# Mutations in an antibody Fv directed at a DUF167 domain protein

The surface covered by the binder comprised the target's N-terminal strand, a nearby pair of strands with the loop joining them, and the end of a helix. The target was a DUF167 domain-containing protein from a Candidatus Woesearchaeota archaeon, and the binder an antibody Fv. All structures and outcomes here were computed, and no affinity was measured.

Target sequence: MRISVKVRLNKNESRLEAGESPGSYTAFIKSQPVEGKANAELIKLVKKELKCRKAPRIISGKASKNKVLEV

Starting Fv: VH: QVQLQQSGAELVKPGASVKLSCTPSGFTYKFRIIQWVKQRPEQGLEWIGRIHVLLRSTKYDPKFQGKATITADTSSNTAYLQLSSLTSEDTAVYYCASYYFDSEVNVLISYWGQGTTVTVSS VL: DIEMTQSPSSLGVSVGEKVTMSCKSSQNLLGFYENKNALAWYQQKPGQSPKLLIYWASNRYSGVPDRFTGTGSGTDFTLTISSVKAEDLAVYYCQQTKRSPGTFGAGTKLELK

A model of the two together, with the target as the first chain:
């Protein structure tokens, strides 16, 4: 199943919010986009909050604020 | 077959509270968002609010804040609508609705519950 | 809140007639995540739940006959029924799904002359 995630920086917390469209989310992450650190935090956040059995994969937008994940 | 099953009709007195339920049958994993919609007799559709059942995050139309409370039970994926301090203005049919996008076949899937009639009478 | 205005409030039609109804939003409905117009059309017959007809302004929902066509973008949207059947007599609602609250228009009632 694919989801759309808009990523925003928030130094104080890591959290996932539901967007208004089906399968759409905003993810607040603490990490700056350095050497994939932000992407690793995003994957952990999504796995935890959406109770994924397997680690989600970023299938597009690895260097972008707008990402598509396979969950 | 997926359906949204709503609780039965309610006949209540002014000032009371009621709690309505909406339970997906079938594919419970796919109905993440449950919306609630009000329809007074001979009138249009009013969006009340919605909940993401895993995140338990809610959004409300401002005019229903203080009137409506939406909750969910994640183990059953049941959503609830509680209405407080009932008046005649709350007499309506209340629908739950849900949708998801199936990316494997690239289609939107949408279901509505059958509606629950709430009648507030003095 | 995004205000949704439907017109006309009611229409009298004969079977076989082409009908057009309007839905206008107070804000642009191009969605944030999928770059699609977040506008849906529903049909509601007496005593029944609403039924989705059109999503993303122009996509027919599964099982909806091709006589139903959604068009428009931005703030101006139209539902067209190319040749009305008796079973199409209902109230039609638009809804924006871009922002909470997901507001509905007031509806257009389609009646037989």
């Amino acid at each position: 199943m694919r989801i759309s995630v808009k990523v925003r920086l928030n130094k104080n917390e890591s959290r996932l919010e539901a967007g208004e469209s089906p399968g759409s989310y905003t993810a607040f992450i603490k990490s700056q986009p350095v050497e994939g650190k932000a992407n690793a935090e995003l994957i952990k956040l999504v796995k935890k909050e959406l109770k994924c059995r397997k680690a989600p994969r970023i299938i597009s937008g690895k260097a972008s604020k707008n990402k598509v994940l396979e969950v | 077959q997926v359906q949204l099953q709503q609780s039965g009709a309610e006949l209540v007195k002014p000032g009371a509270s009621v709690k309505l339920s909406c339970t997906p049958s079938g594919f419970t994993y796919k109905f993440r968002i449950i919306q609630w919609v009000k329809q007074r007799p001979e009138q249009g559709l009013e969006w009340i609010g919605r909940i993401h059942v895993l995140l338990r995050s809610t959004k409300y139309d401002p005019k229903f804040q203080g009137k409506a409370t939406i909750t969910a039970d994640t183990s059953s994926n049941t959503a609830y609508l509680q209405l407080s301090s009932l008046t005649s203005e709350d007499t309506a049919v209340y629908y739950c609705a849900s949708y998801y996008f199936d990316s494997e076949v690239n289609v939107l899937i949408s279901y509505w519950g059958q509606g629950t009639t709430v009648t507030v009478s003095s | 809140d995004i205000e949704m205005t439907q017109s006309p409030s009611s229409l009298g039609v004969s079977v076989g007639e082409k009908v057009t109804m309007s839905c206008k939003s107070s804000q642009n409905l191009l969605g944030f995540y999928e770059n699609k117009n977040a506008l849906a059309w529903y049909q509601q017959k007496p005593g029944q739940s609403p039924k989705l007809l059109i999503y993303w302004a122009s996509n027919r929902y599964s099982g909806v006959p091709d006589r139903f066509t959604g068009t428009g973008s931005g703030t101006d949207f139209t539902l067209t029924i190319s040749s009305v059947k008796a079973e199409d007599l209902a109230v039609y609602y638009c809804q924006q799904t871009k922002r909470s609250p997901g507001t509905f228009g007031a509806g257009t009632k389609l009646e037989l002359k």

Residues are numbered sequentially along each chain, and binder residues are marked VH or VL. In the starting model, CDR-H2 lay against target L16–A18, Y25, E49 and L50, while CDR-H3 reached target R2 and P22. VH R50 formed a salt bridge with target E20. Each variant was made from, and compared with, the best design so far.

## VH S57→N + VH F101→S + VH E104→S + VL S100→T

This variant was predicted to bind better and was carried forward. Where serine had only grazed target A18, VH N57 hydrogen-bonded to its backbone and packed against target E17 and A18. VL T100 kept the hydrogen bond to target E20, adding packing and a bond from its own backbone. VH S101 met target M1, while VH S104 made no steady contact. The pose shifted, and VH R50 exchanged its salt bridge for a hydrogen bond to the target G19 backbone.

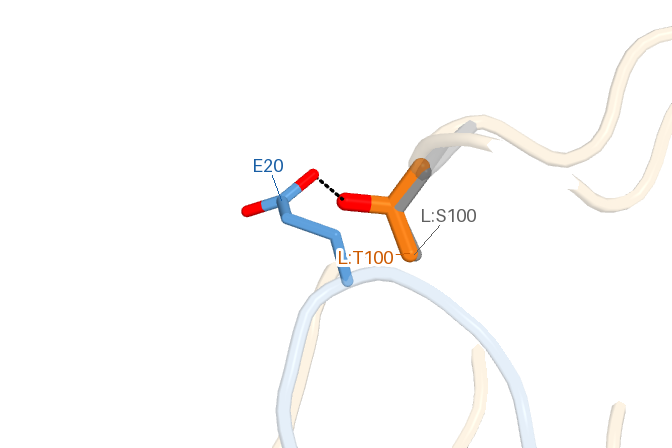
VL S100→T beside target E20, with the old binder laid onto the new pose (old side chain gray, new orange, target blue). These views use one predicted model apiece and draw its polar contacts as dashes; only those that persist from model to model count as bonds in the text.

## VH F31→L + VH R32→F + VH S103→L + VL T97→L

Predicted binding was stronger, and these mutations joined the best design so far. The pose moved again. Serine at VH 103 had only brushed target M1, whereas leucine packed along target R2, I3 and S4 and formed a backbone-to-backbone hydrogen bond with R2. VL L97 settled against target P22, and neither new CDR-H1 residue made steady contact. Added nonpolar packing plausibly helped, although no mutation was tested alone.

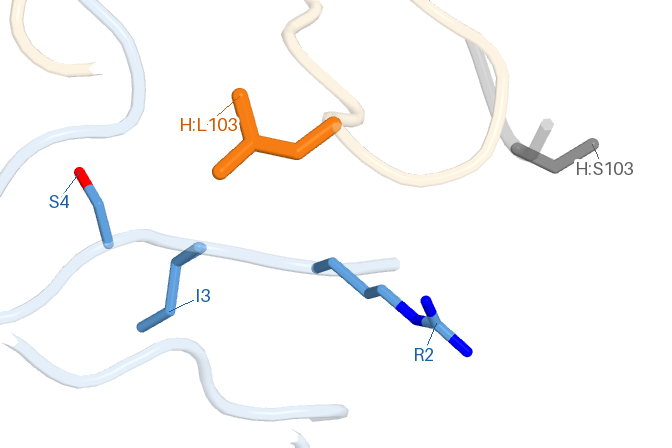
VH S103→L with target R2, I3 and S4, the old binder laid onto the new pose.

## VH L55→H + VH D102→M + VL F32→T + VL K98→E

The combination was predicted to be severely damaging and yielded no reliable model of the complex. VH L55 had nestled among target L16, E17, Y25, E49 and L50, a partly hydrophobic patch that may suit polar histidine poorly. Methionine also lacked the carboxylate of VH D102, a residue that had hydrogen-bonded to the target R2 backbone.

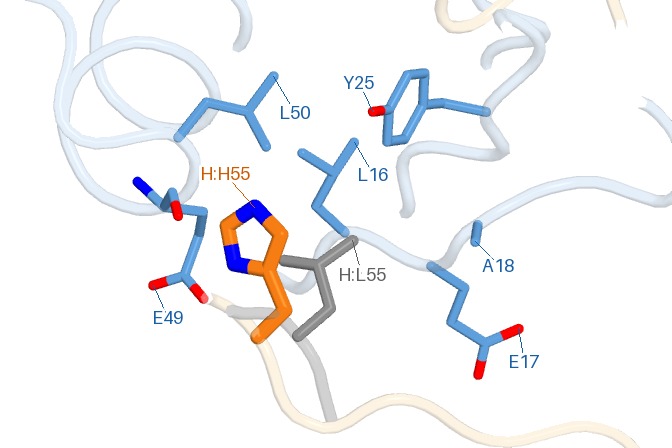
VH L55→H laid onto the earlier pose, with target L16, E17, A18, Y25, E49 and L50.

## VH L103→Q + VH L108→F

The pair was inferior by the score. VH Q103 lost leucine's packing and backbone bond along the target's first strand, and neighboring VH D102 lost its contacts too. VH F108 still rested on target P22, making the polar glutamine the likelier cause.

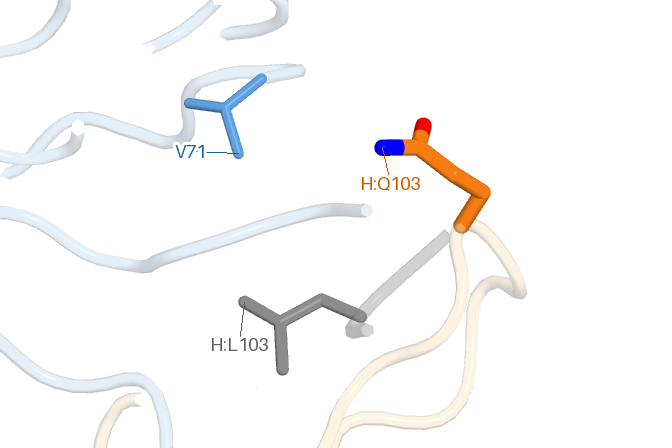
VH L103→Q with target V71, the old binder laid onto the new pose.

## VH L55→I + VH Y100→A + VH L103→F + VL F32→L

Weaker binding was predicted for this variant. VH I55 retained most of leucine's contacts but not target E49. VH F103 packed against target I3, S4 and G23 without the backbone bond to R2. VH A100 and VL L32 no longer held target M1 and N66, respectively. Hydrophobic character alone thus seemed insufficient to preserve the fit.

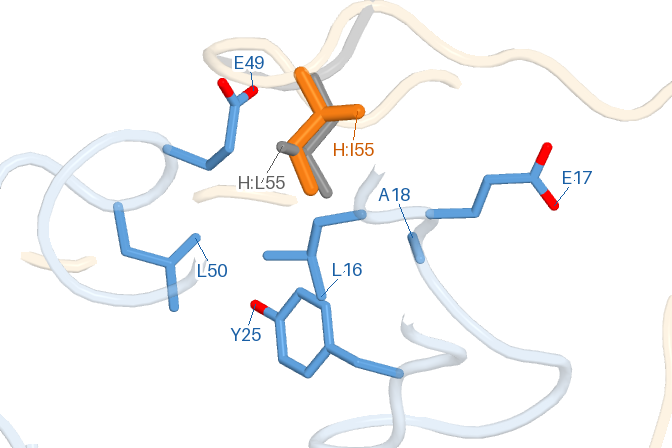
VH L55→I among target L16, E17, A18, Y25, E49 and L50.

## VH R50→G + VH L54→I + VH S101→A + VH L103→H

These mutations were predicted to destabilize the complex. Glycine at VH 50 removed the hydrogen bond to the target G19 backbone, and VH H103 packed along target R2–S4 without leucine's backbone bond. VH I54 and VH A101 kept their predecessors' contacts, so the missing bonds offered the simpler explanation.

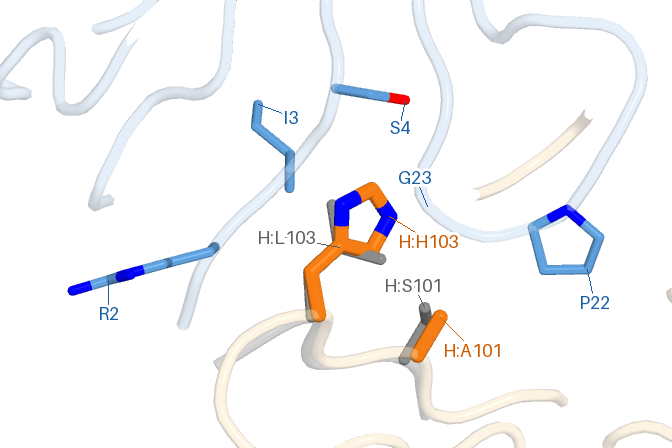
VH L103→H and VH S101→A with target R2, I3, S4, P22 and G23.

## VH Y100→D + VH S101→A

Both changes together were predicted to be tolerated, without displacing the best design so far. VH D100 gave up tyrosine's packing on target M1, suggesting that this contact mattered little. VH A101, small like serine, remained against target P22.

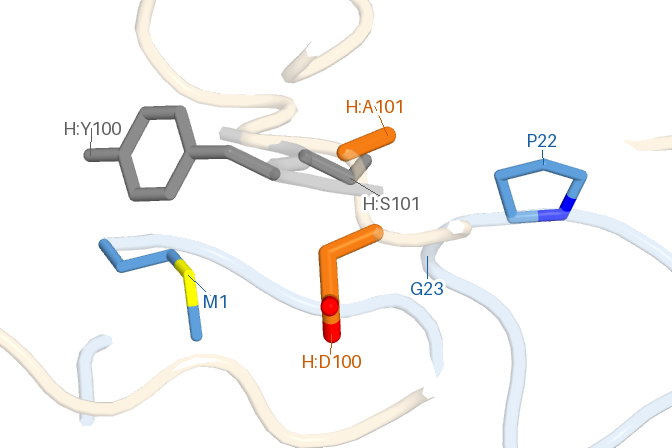
VH S101→A and VH Y100→D near target M1, P22 and G23.

## VH H52→I + VH L54→Y + VH Y99→F + VH L103→T

This variant was far inferior by the score, and its placement was uncertain. VH H52 had both packed against and hydrogen-bonded to target Y25, and an isoleucine side chain cannot make that bond. Residues contacting target L50, K51, P22 and the first strand changed simultaneously, so the cause remained unresolved.

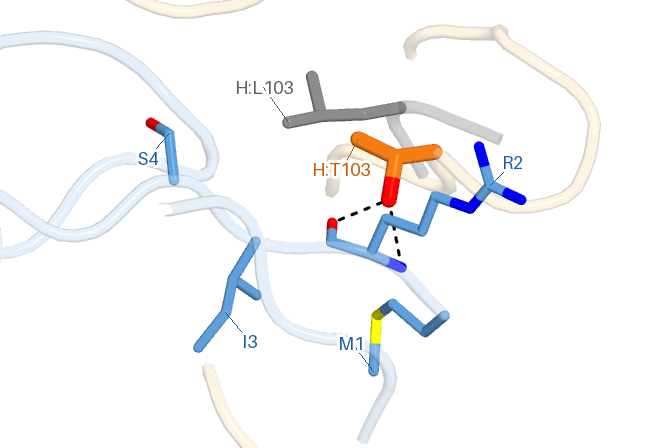
VH L103→T beside target M1, R2, I3 and S4.

## VH I33→T + VH S110→E + VL K98→Y + VL R99→K

Predicted binding was essentially unchanged, and the mutations were not retained. All the replaced residues had made marginal contact or none. VL K99 gained packing against target E20 without evident benefit, while VL Y98, like lysine, only skimmed target E20 and S21.

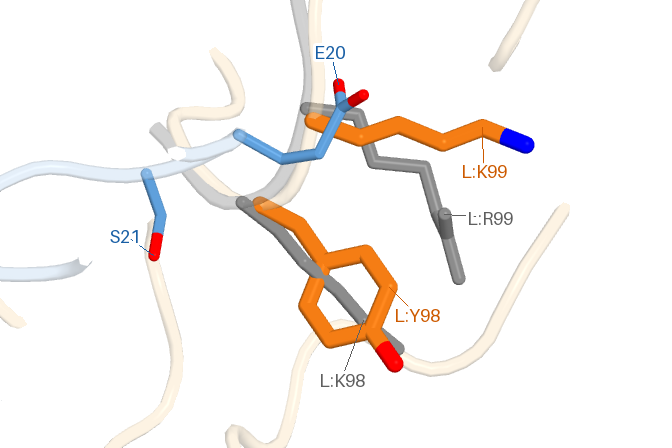
VL K98→Y and VL R99→K beside target E20 and S21.

## VH Y100→Q + VH D102→Y + VH L103→E + VL Y33→D

The resulting Fv was predicted to bind worse. The mutated CDR-H3 residues lost their packing on target M1–S4 and their hydrogen bonds to the R2 backbone, while VL D33 lost tyrosine's contact with target V68. Despite its complementary charge, VH E103 formed no salt bridge with target R2.

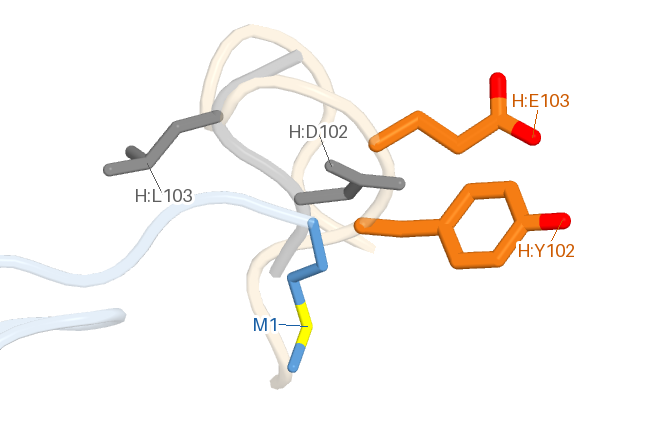
VH L103→E and VH D102→Y near target M1, the old binder laid onto the new pose.

## VH F32→Y + VH L103→S + VL R99→K + VL T100→S

This set was predicted to be damaging. VH S103 preserved the backbone bond with target R2 but lost the packing along R2–S4. VL S100 kept only its backbone bond to target E20. New hydrogen bonds elsewhere, to target K51 and N66, apparently did not compensate.

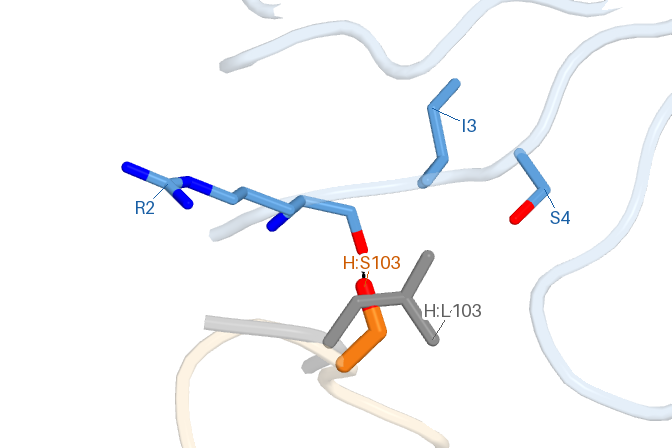
VH L103→S with target R2, I3 and S4.

## VH L55→N + VH S101→L + VH L103→E + VL Y33→F

Predicted binding was much weaker, with no dependable pose. Polar or charged side chains replaced the leucines that had packed against the target's L16/Y25/L50 patch and first strand. Losing both was a plausible cause, although the larger VH L101 might also have crowded target P22.

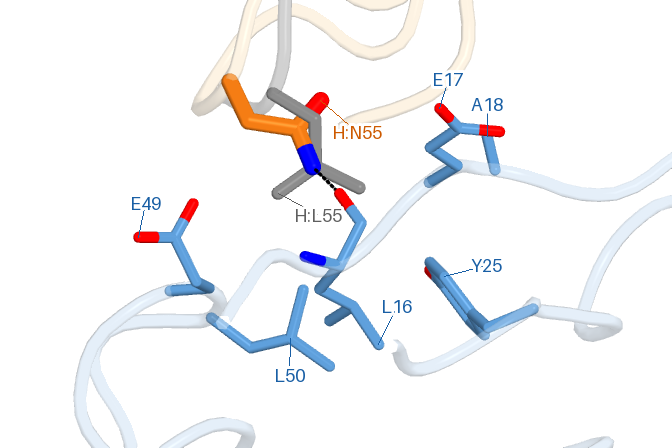
VH L55→N among target L16, E17, A18, Y25, E49 and L50.

## VH F32→Y + VH N57→Y + VH S101→R + VH D102→M

The changes were predicted to destabilize the complex greatly, and the Fv could not be placed with confidence. VH N57 and VH D102 had hydrogen-bonded to the backbones of target A18 and R2. Their longer replacements probably could not reproduce that geometry, and VH R101 introduced bulk and charge at a position beside target P22.

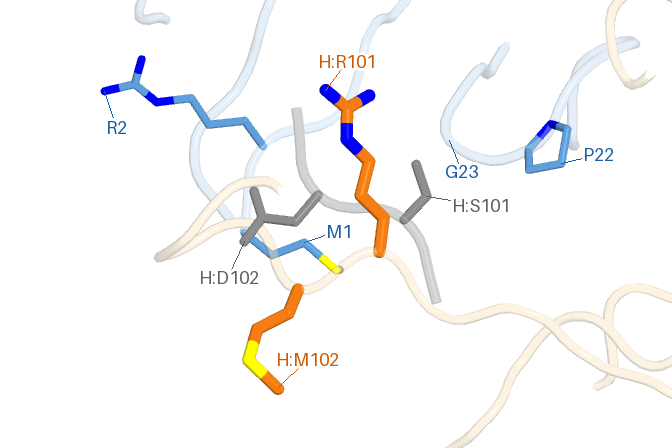
VH S101→R and VH D102→M laid onto the earlier pose, with target M1, R2, P22 and G23.

## VH L54→Q + VH N57→V + VH S101→T + VL T100→Y

Much worse binding was predicted here. VH Q54 loosened its hold on target L50 and K51, and VH V57 lost the bond to the target A18 backbone. VH T101 stayed on target P22 and VL Y100 packed across target E20–P22, but the bonds from VH R50 and VH D102 disappeared. The extra aromatic packing seemingly could not offset these losses.

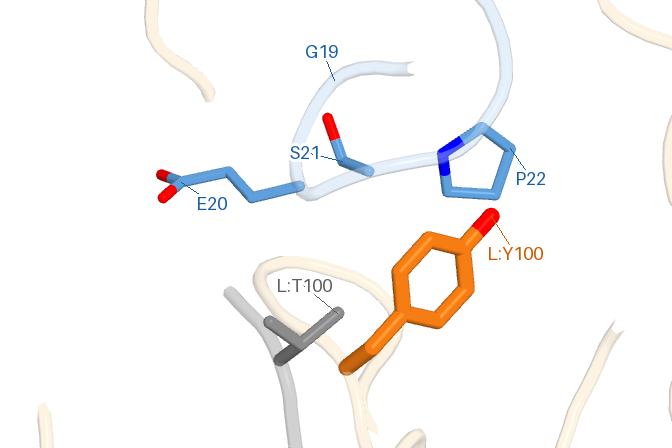
VL T100→Y against target G19, E20, S21 and P22.

## VL G31→L + VL F32→W

This pair was predicted to be advantageous and was retained. VL L31 packed against target S21, where glycine had made no steady contact, and VL W32 maintained the aromatic contact with target N66. Elsewhere, VH K30 gained hydrogen bonds to the backbones of target L50 and K51, and VH S101 traded packing on target P22 for a bond to the G23 backbone. Part of the benefit may therefore have been indirect.

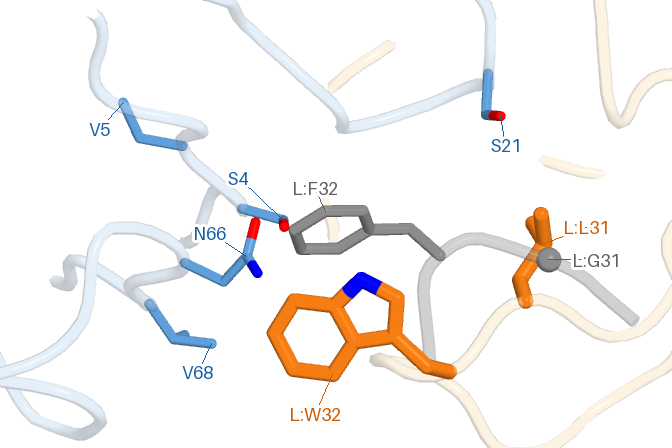
VL F32→W and VL G31→L with target S4, V5, S21, N66 and V68.

## What the predictions favor at this surface

The last variant, which also carried the first two sets of mutations, was the best overall. It was far superior to the starting Fv by the score, with a confidently modelled interface.

Final Fv: VH: QVQLQQSGAELVKPGASVKLSCTPSGFTYKLFIIQWVKQRPEQGLEWIGRIHVLLRNTKYDPKFQGKATITADTSSNTAYLQLSSLTSEDTAVYYCASYYSDLSVNVLISYWGQGTTVTVSS VL: DIEMTQSPSSLGVSVGEKVTMSCKSSQNLLLWYENKNALAWYQQKPGQSPKLLIYWASNRYSGVPDRFTGTGSGTDFTLTISSVKAEDLAVYYCQQLKRTPGTFGAGTKLELK

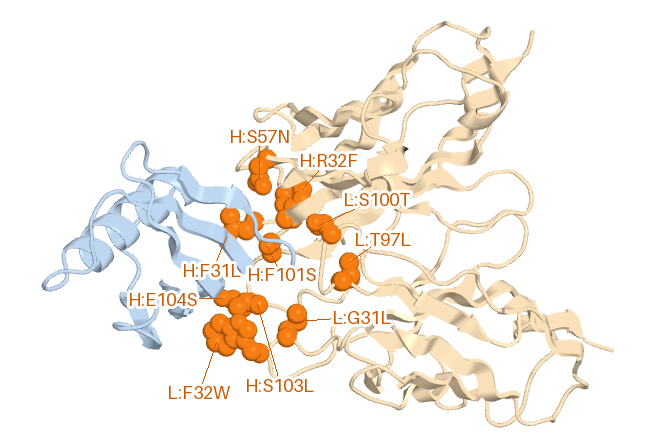
The final complex, with the target pale blue, the binder pale orange and side chains differing from the start as orange spheres.

The predictions favored leucine at VH 103, combining packing on target R2–S4 with a backbone bond, and at VH 55, covering target L16, Y25 and L50. Every variant replacing either was predicted to bind worse, although other mutations always accompanied the change. VH L54 extended the packing to target K51.

Around these, the models favored polar partners: VH H52 for target Y25, VH R50 and VH N57 for the target A18–G19 backbone, VH D102 for the target R2 backbone, and VL T100 for target E20. CDR-L1 appeared to suit leucine at VL 31 and an aromatic ring at VL 32, whereas peripheral positions such as VH 100 and VL 98 seemed permissive.

The changes to avoid, by these predictions, were polar replacements of the central leucines, loss of the hydrogen-bonding side chains and, less certainly, bulk at VH 101.